# Designing a nanobody against a Bacteroidota four helix bundle protein

Target, a four helix bundle protein from Bacteroidota: MRKELENRLIEFSIQIFELSKVVEKDYFETYLLNQLMRSSASAALNYGEAQGAESKKDFIHKVSLVLKELRESNVNLKILAKTGSVSDQSLMEKASEESKQLVSIFYRTAQTAKKNQGN

Starting nanobody (both chains are numbered sequentially): QVQLQESGGGLVQAGGSLRLSCAASGSSFKFTLLDWDRQAPGKQRELVATILSKGSTLYADSVKGRFTISRDNAKNTVYLQMNSLKPEDTAVYYCNALYEDEDDEFEDYWGQGTQVTVSS

A model of the two together, with the target as the first chain:
């Protein structure tokens, strides 16, 4: 499961990169895309670090950072969608849906880790 | 209010199969994520399988290729088909569901658990 989730976060970053190629870029869209690339890549990097966590508390903290970055990415994609600047709606929809799924998965991951810590 | 009921547990010989069911009642069957966890005595609870609302699935490495999670919306039920069972699969299996409302608040629903025992 860990390797599969890490790969999914990496592929999400690639989806964002591919999405950026189909956005008509003015100042605002460029700002959104830069932040989106940062947040999606940070999610993958934080999960990579969580694999080497020194404690259950450290793991929970790092997974909470993954979740934060994914929530930020999800909101960014909502804003980007409303700009009307994306020319490929299939890519827009796939990225938005993946971000929602990843938020749900990492929320549950954090909850399970917290249950195991308190037990 | 949603209630989850697991069934299908029992005693089975190693190499055998069981199908667990998780039936939802009390509201419509609309979950963001529904999963099966298991906990053996003296061990931590571990995620076994997950199904998301759009049908995407995830599996623990220890069960990949042996277990299949599936959904029957007509029956408001999620299944865990467990094949090629091993003694180390012995645990209480819990169904749980995650619902996210429009305010981005998550609600957790947990079943009572069903015992699975695999004899060698």
């Amino acid at each position: 499961m860990r390797k599969e989730l890490e790969n999914r976060l990496i592929e999400f970053s690639i989806q964002i990169f591919e999405l950026s190629k189909v956005v008509e870029k003015d100042y605002f869209e460029t700002y959104l895309l830069n932040q989106l690339m940062r947040s999606s890549a940070s999610a993958a990097l934080n999960y990579g670090e969580a694999q080497g966590a020194e404690s259950k508390k450290d793991f929970i903290h790092k997974v909470s950072l993954v979740l934060k970055e994914l929530r930020e990415s999800n909101v960014n994609l909502k804003i980007l969608a409303k700009t009307g600047s994306v020319s490929d709606q299939s890519l827009m929809e796939k990225a938005s849906e993946e971000s929602k799924q990843l938020v749900s998965i990492f929320y549950r991951t954090a909850q399970t880790a917290k249950k195991n810590q308190g037990n | 209010q949603v209630q989850l009921q697991e069934s299908g547990g029992g005693l089975v010989q190693a190499g055998g199969s069981l199908r667990l069911s998780c039936a939802a009642s009390g509201s419509s069957f609309k979950f963001t994520l529904l999963d099966w966890d298991r906990q053996a005595p003296g061990k931590q609870r571990e995620l076994v399988a997950t199904i998301l609302s759009k049908g995407s699935t995830l599996y623990a490495d220890s069960v990949k290729g042996r277990f299949t999670i599936s959904r029957d919306n007509a029956k408001n039920t999620v299944y865990l088909q467990m094949n090629s069972l091993k003694p180390e699969d012995t645990a209480v299996y819990y169904c749980n569901a995650l619902y996210e409302d429009e305010d981005d608040e998550f609600e957790d629903y947990w079943g009572q658990g069903t015992q699975v025992t695999v004899s060698s």

All structures and binding effects described here are computed predictions, not measurements.

## The base of CDR3

The first design carries N96Y, which is predicted to boost binding. The binder's Asn96 only grazes the target's Arg108, whereas tyrosine packs against it, and the binder's Asp37 gains a salt bridge to the same arginine. An aromatic ring suits arginine's broad, charged end, which may outweigh the contacts lost with the target's Glu97 and Lys115. This design becomes the parent, the best so far and the basis for further edits.

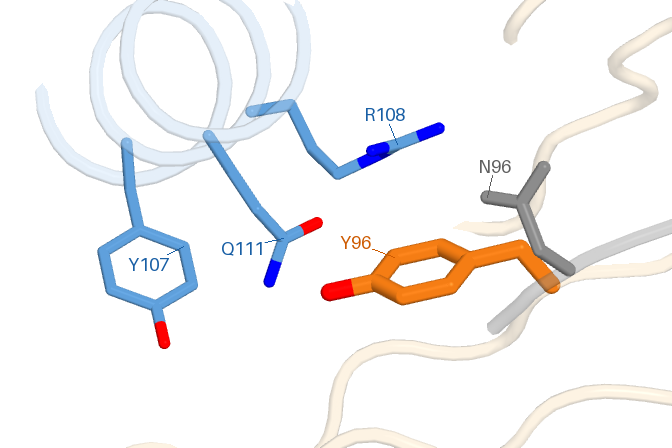
N96Y beside the target's Tyr107, Arg108 and Gln111, with the old side chain gray, the new one orange and target residues blue. Here and below, any dashes link polar atoms that lie close in one sampled model; only those that persist from model to model count as bonds in the text.

Y96W is predicted to be deleterious. Tryptophan still rests against the target's Arg108, but the binder's Asp108 loses a hydrogen bond to the target's Gln111. The larger ring may fit less well among its neighbors, so Tyr96 stays.

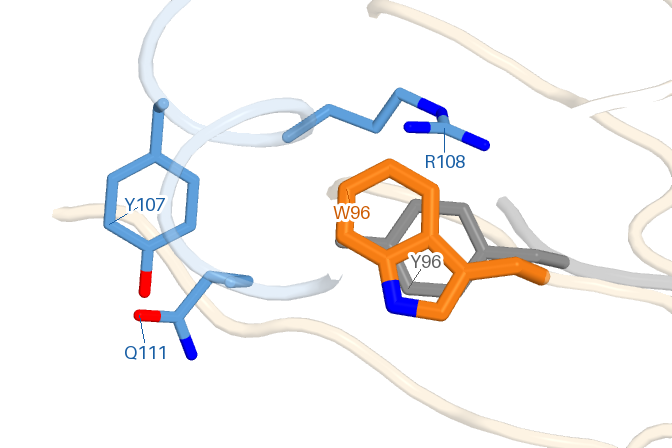
Y96W with the target's Tyr107, Arg108 and Gln111.

## CDR2 near the target's Arg8

With S56T, the predicted effect is neutral. The binder's Ser56 only brushes the target's Arg8 and Gln101, and threonine makes no lasting contact. With little to lose at this position, the design matches the parent, which is retained.

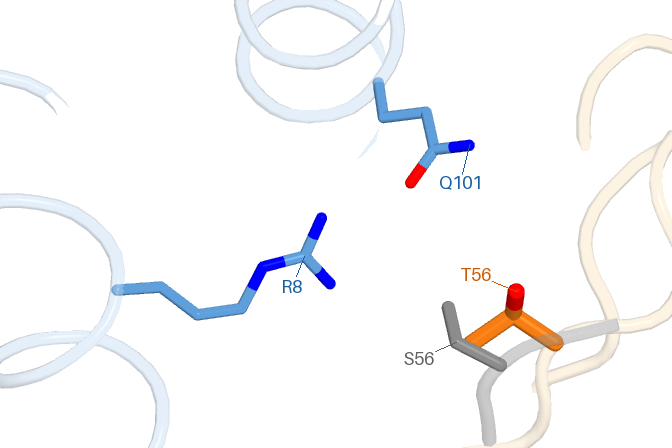
S56T with the target's Arg8 and Gln101.

## The middle of CDR3

E100Y is superior by the score. The binder's Glu100 has no stable partner, but tyrosine packs against the target's Asn74, Lys100 and Val103 and hydrogen bonds to Asn74. Further hydrogen bonds link the binder's Thr32, Glu102 and Asp104 to the target's Ser104, Lys78 and Arg71, respectively, although Asp104 gives up a salt bridge to Lys78. The ring appears to anchor the loop, and the edit is carried forward.

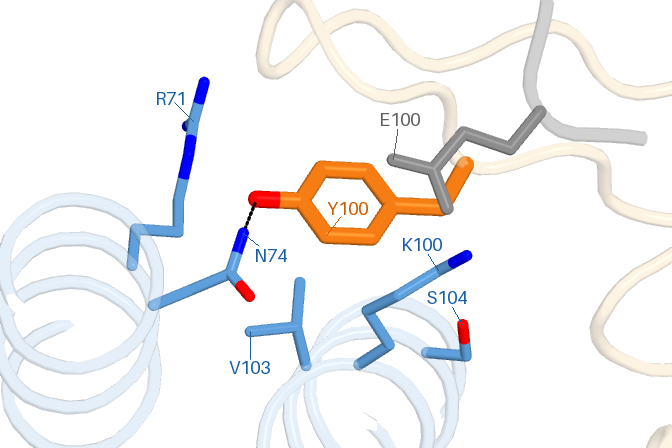
E100Y with the target's Arg71, Asn74, Lys100, Val103 and Ser104.

Shortening a nearby acid with E102D is predicted to be neutral. Like glutamate, aspartate forms a salt bridge with the target's Lys100 and a backbone hydrogen bond with its Lys78. Either length seems to serve, and the parent keeps Glu102.

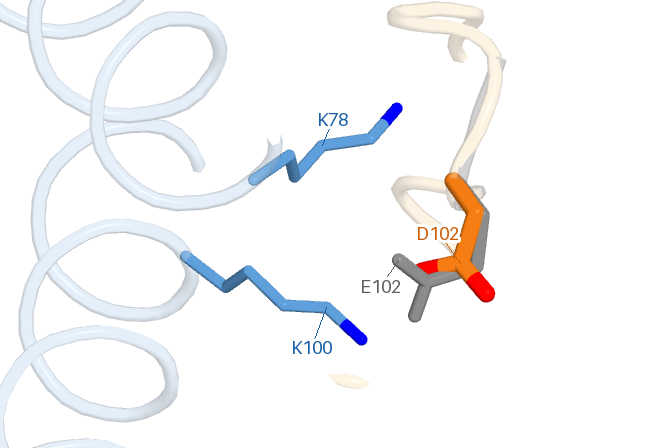
E102D with the target's Lys78 and Lys100.

Y100Q is predicted to diminish binding sharply. Glutamine makes only glancing contact with the target's Lys100, giving up tyrosine's packing and its hydrogen bond to Asn74. A flexible polar side chain is evidently a poor substitute for the broad ring, and the edit is dropped.

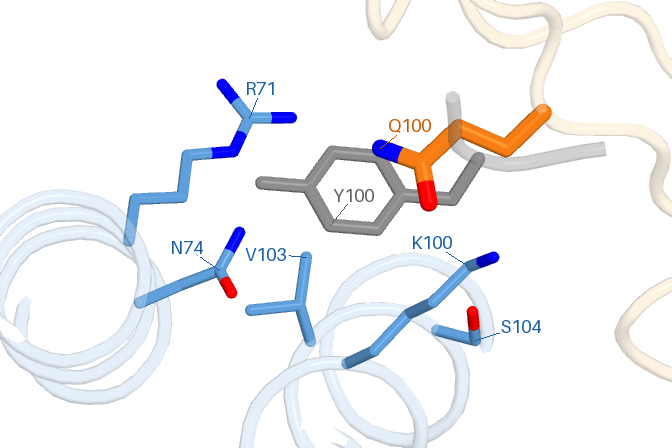
Y100Q with the target's Arg71, Asn74, Lys100, Val103 and Ser104.

The Y100F design is inferior by the score, though less severely. Phenylalanine preserves packing on the target's Lys100 and Val103 but, lacking a hydroxyl, loses both the hydrogen bond and the packing with Asn74. The comparison suggests that ring and hydroxyl each contribute, and Tyr100 remains.

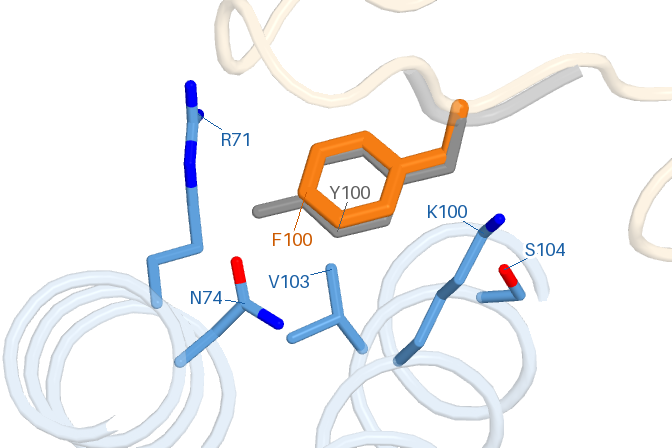
Y100F with the target's Arg71, Asn74, Lys100, Val103 and Ser104.

## CDR1 against the target's Ser104

T32L is predicted to be strongly deleterious. The binder's Thr32 hydrogen bonds to the target's Ser104, while leucine has no polar group to offer and scarcely meets it. The binder's Tyr100 also loses its bond to the target's Asn74, so the bulkier residue may disturb the adjacent loop. Threonine is kept.

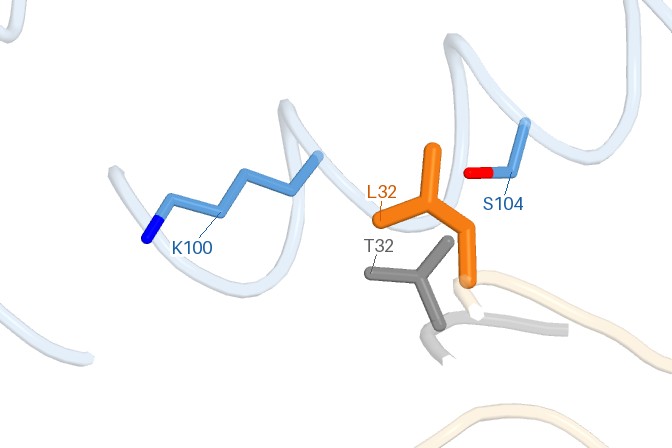
T32L with the target's Lys100 and Ser104.

## CDR2 against the target's Gln101

K54N is predicted to be beneficial. In the parent, the binder's Lys54 lies against the target's Glu97 and Gln101 without a salt bridge. Asparagine gives up Glu97 but keeps the packing on Gln101 and adds hydrogen bonding to it, through both side chain and backbone. A short amide seems well matched to the glutamine, and this design becomes the parent.

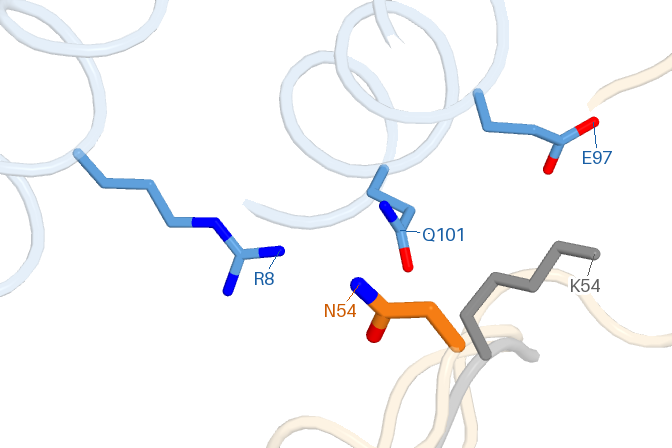
K54N with the target's Arg8, Glu97 and Gln101.

## Positions across the three loops

On the new parent, E102D is again predicted to be neutral. Aspartate retains the salt bridge to the target's Lys100 and the backbone hydrogen bond to Lys78, losing only glutamate's packing on Lys78. That packing appears to matter little, and Glu102 stays.

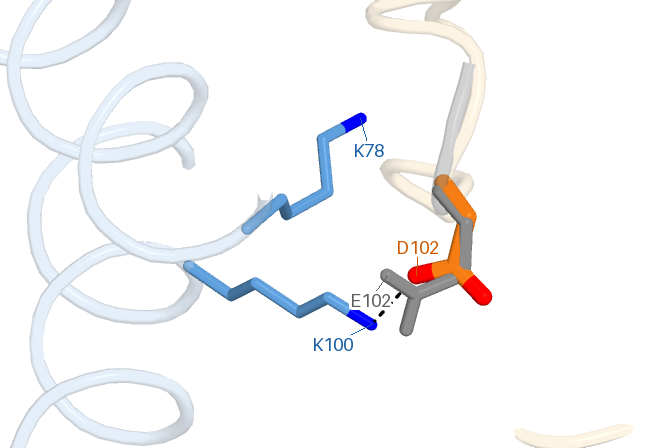
E102D with the target's Lys78 and Lys100.

In CDR1, F29V leaves the score essentially unchanged. Neither phenylalanine nor valine makes sustained contact with the target, which probably explains the indifference. The edit is not adopted.

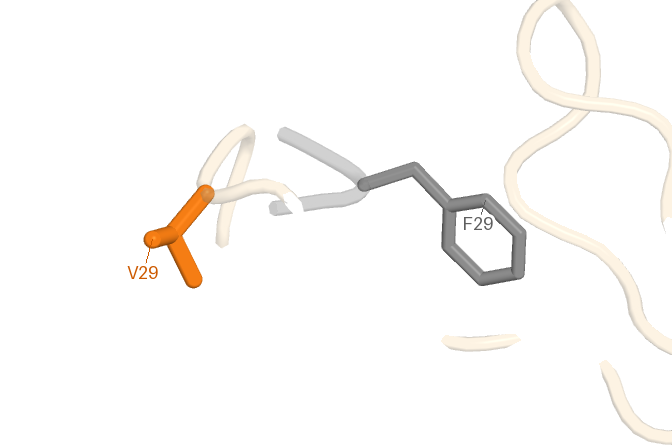
F29V, with the old binder laid onto the new pose and no target residue close enough to be drawn.

The CDR2 edit S53A is predicted to be neutral. Serine lightly touches the target's Glu97 and Gln101, and alanine just reaches Gln101. The hydroxyl has no hydrogen bond with the target to lose, and the parent stands.

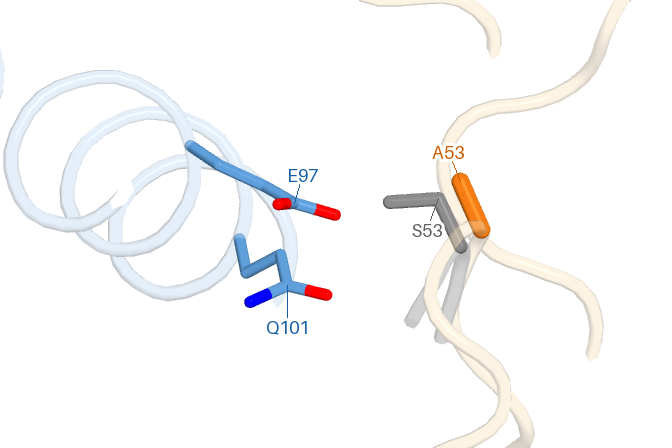
S53A with the target's Glu97 and Gln101.

Next door, L52A is predicted to diminish binding. The binder's Leu52 spans the target's Gln101 and Ile105, but alanine packs only on Gln101. The binder's Asn54 also loses its backbone hydrogen bond to Gln101. Leucine is retained, its length probably being needed to cover the nonpolar Ile105.

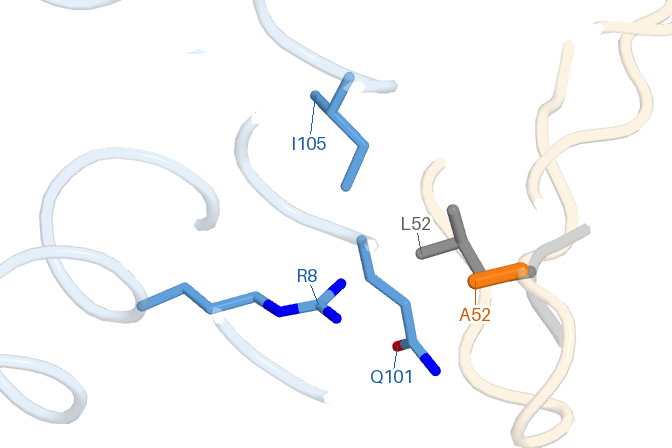
L52A with the target's Arg8, Gln101 and Ile105.

## CDR3 over the target's Val103

By the score, F106L is inferior to the parent. The binder's Phe106 packs across the target's Arg71, Val103 and Tyr107, while leucine holds only Tyr107. Several CDR2 contacts disappear too. Hydrophobic character alone seems insufficient without the ring's reach, so the edit is discarded.

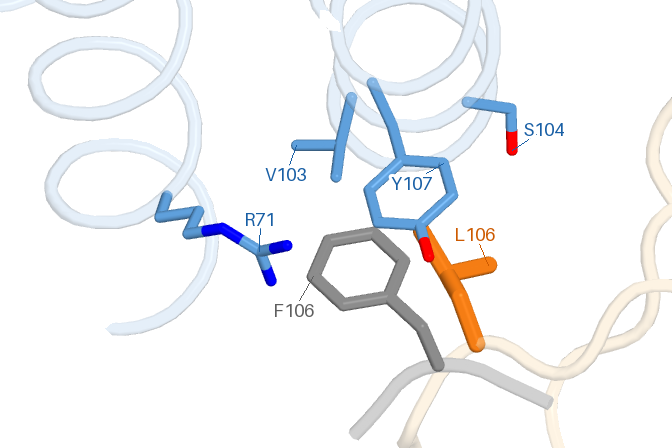
F106L with the target's Arg71, Val103, Ser104 and Tyr107.

Y100E, which restores the starting residue, is predicted to be strongly deleterious. Glutamate finds no steady partner, even with the target's Lys100 nearby, and tyrosine's contacts with Asn74, Lys100 and Val103 vanish. The binder's Thr32 also loses its bond to the target's Ser104. Charge apparently cannot replace the ring, and Tyr100 stays.

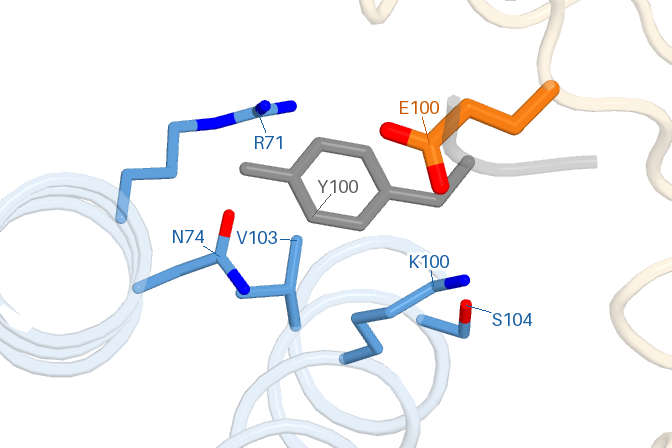
Y100E with the target's Arg71, Asn74, Lys100, Val103 and Ser104.

For F106S, the prediction is greatly diminished binding. Serine only skims the target's Tyr107 and leaves Arg71 and Val103 without the ring's cover. The binder's Tyr100 loses its bond to the target's Asn74, and Glu102 its salt bridge to the target's Lys100. The order of phenylalanine, leucine and serine suggests that nonpolar surface matters here, and Phe106 is kept.

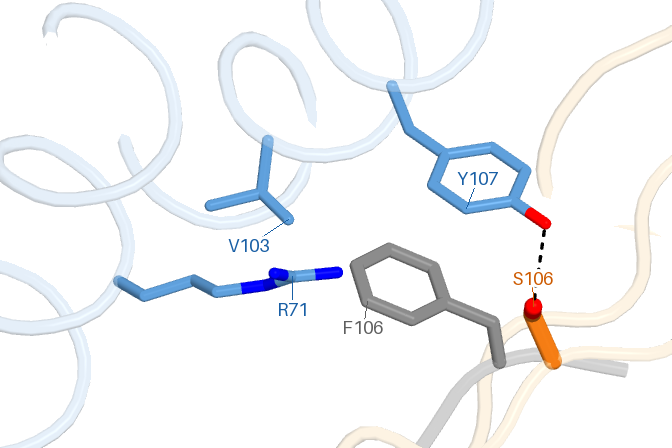
F106S with the target's Arg71, Val103 and Tyr107.

Repeated on the current parent, Y100Q is far inferior by the score. Glutamine again trades tyrosine's packing and hydrogen bond for a slight touch on the target's Lys100. A regained salt bridge from the binder's Asp104 to the target's Lys78 evidently does not compensate, and the parent is unchanged.

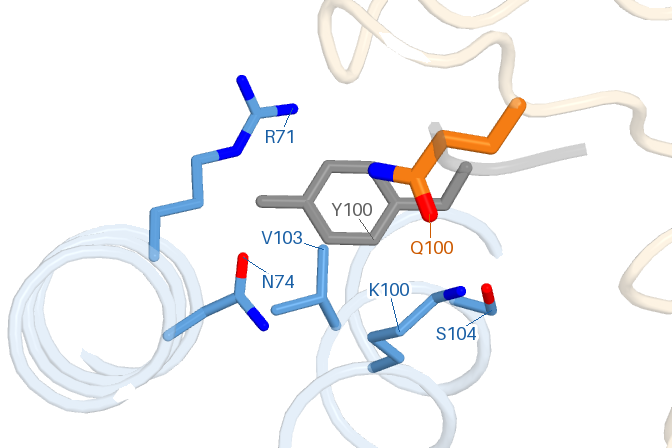
Y100Q with the target's Arg71, Asn74, Lys100, Val103 and Ser104.

## The whole interface

The best design is K54N+N96Y+E100Y. It is far superior to the starting nanobody by the score, and its interface is predicted with confidence.

Final sequence: QVQLQESGGGLVQAGGSLRLSCAASGSSFKFTLLDWDRQAPGKQRELVATILSNGSTLYADSVKGRFTISRDNAKNTVYLQMNSLKPEDTAVYYCYALYYDEDDEFEDYWGQGTQVTVSS

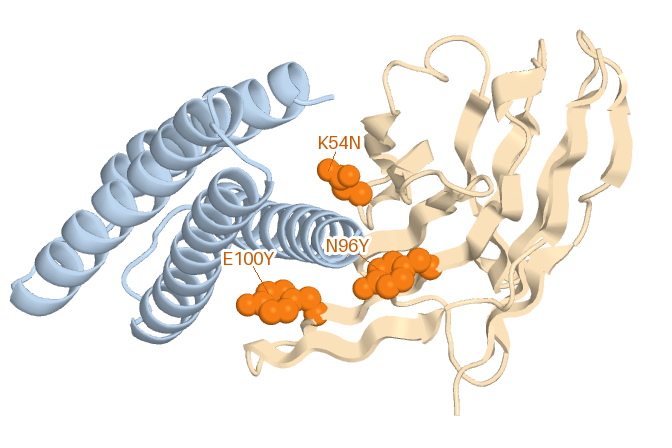
The final complex, with the target pale blue, the binder pale orange and side chains that differ from the start as orange spheres.

The predictions favor aromatic side chains at three binder positions in CDR3. Tyr96 packs on the target's Arg108, which also forms salt bridges with the binder's Asp35 and Asp37. Tyr100 covers the target's Lys100 and Val103 and hydrogen bonds to Asn74, while Phe106 spans the target's Arg71, Val103 and Tyr107.

Around these rings, they favor a small hydroxyl-bearing residue at binder position 32 for the target's Ser104, leucine at 52 for Ile105 and asparagine at 54 for Gln101. Either acid at binder position 102 pairs with the target's Lys100, and the edits tried at 29, 53 and 56 make little difference.

The predictions argue against extra bulk at binder positions 32 and 96, trimming Leu52, removing the hydroxyl of Tyr100 and, especially, exchanging the ring at 100 or 106 for a nonaromatic polar side chain.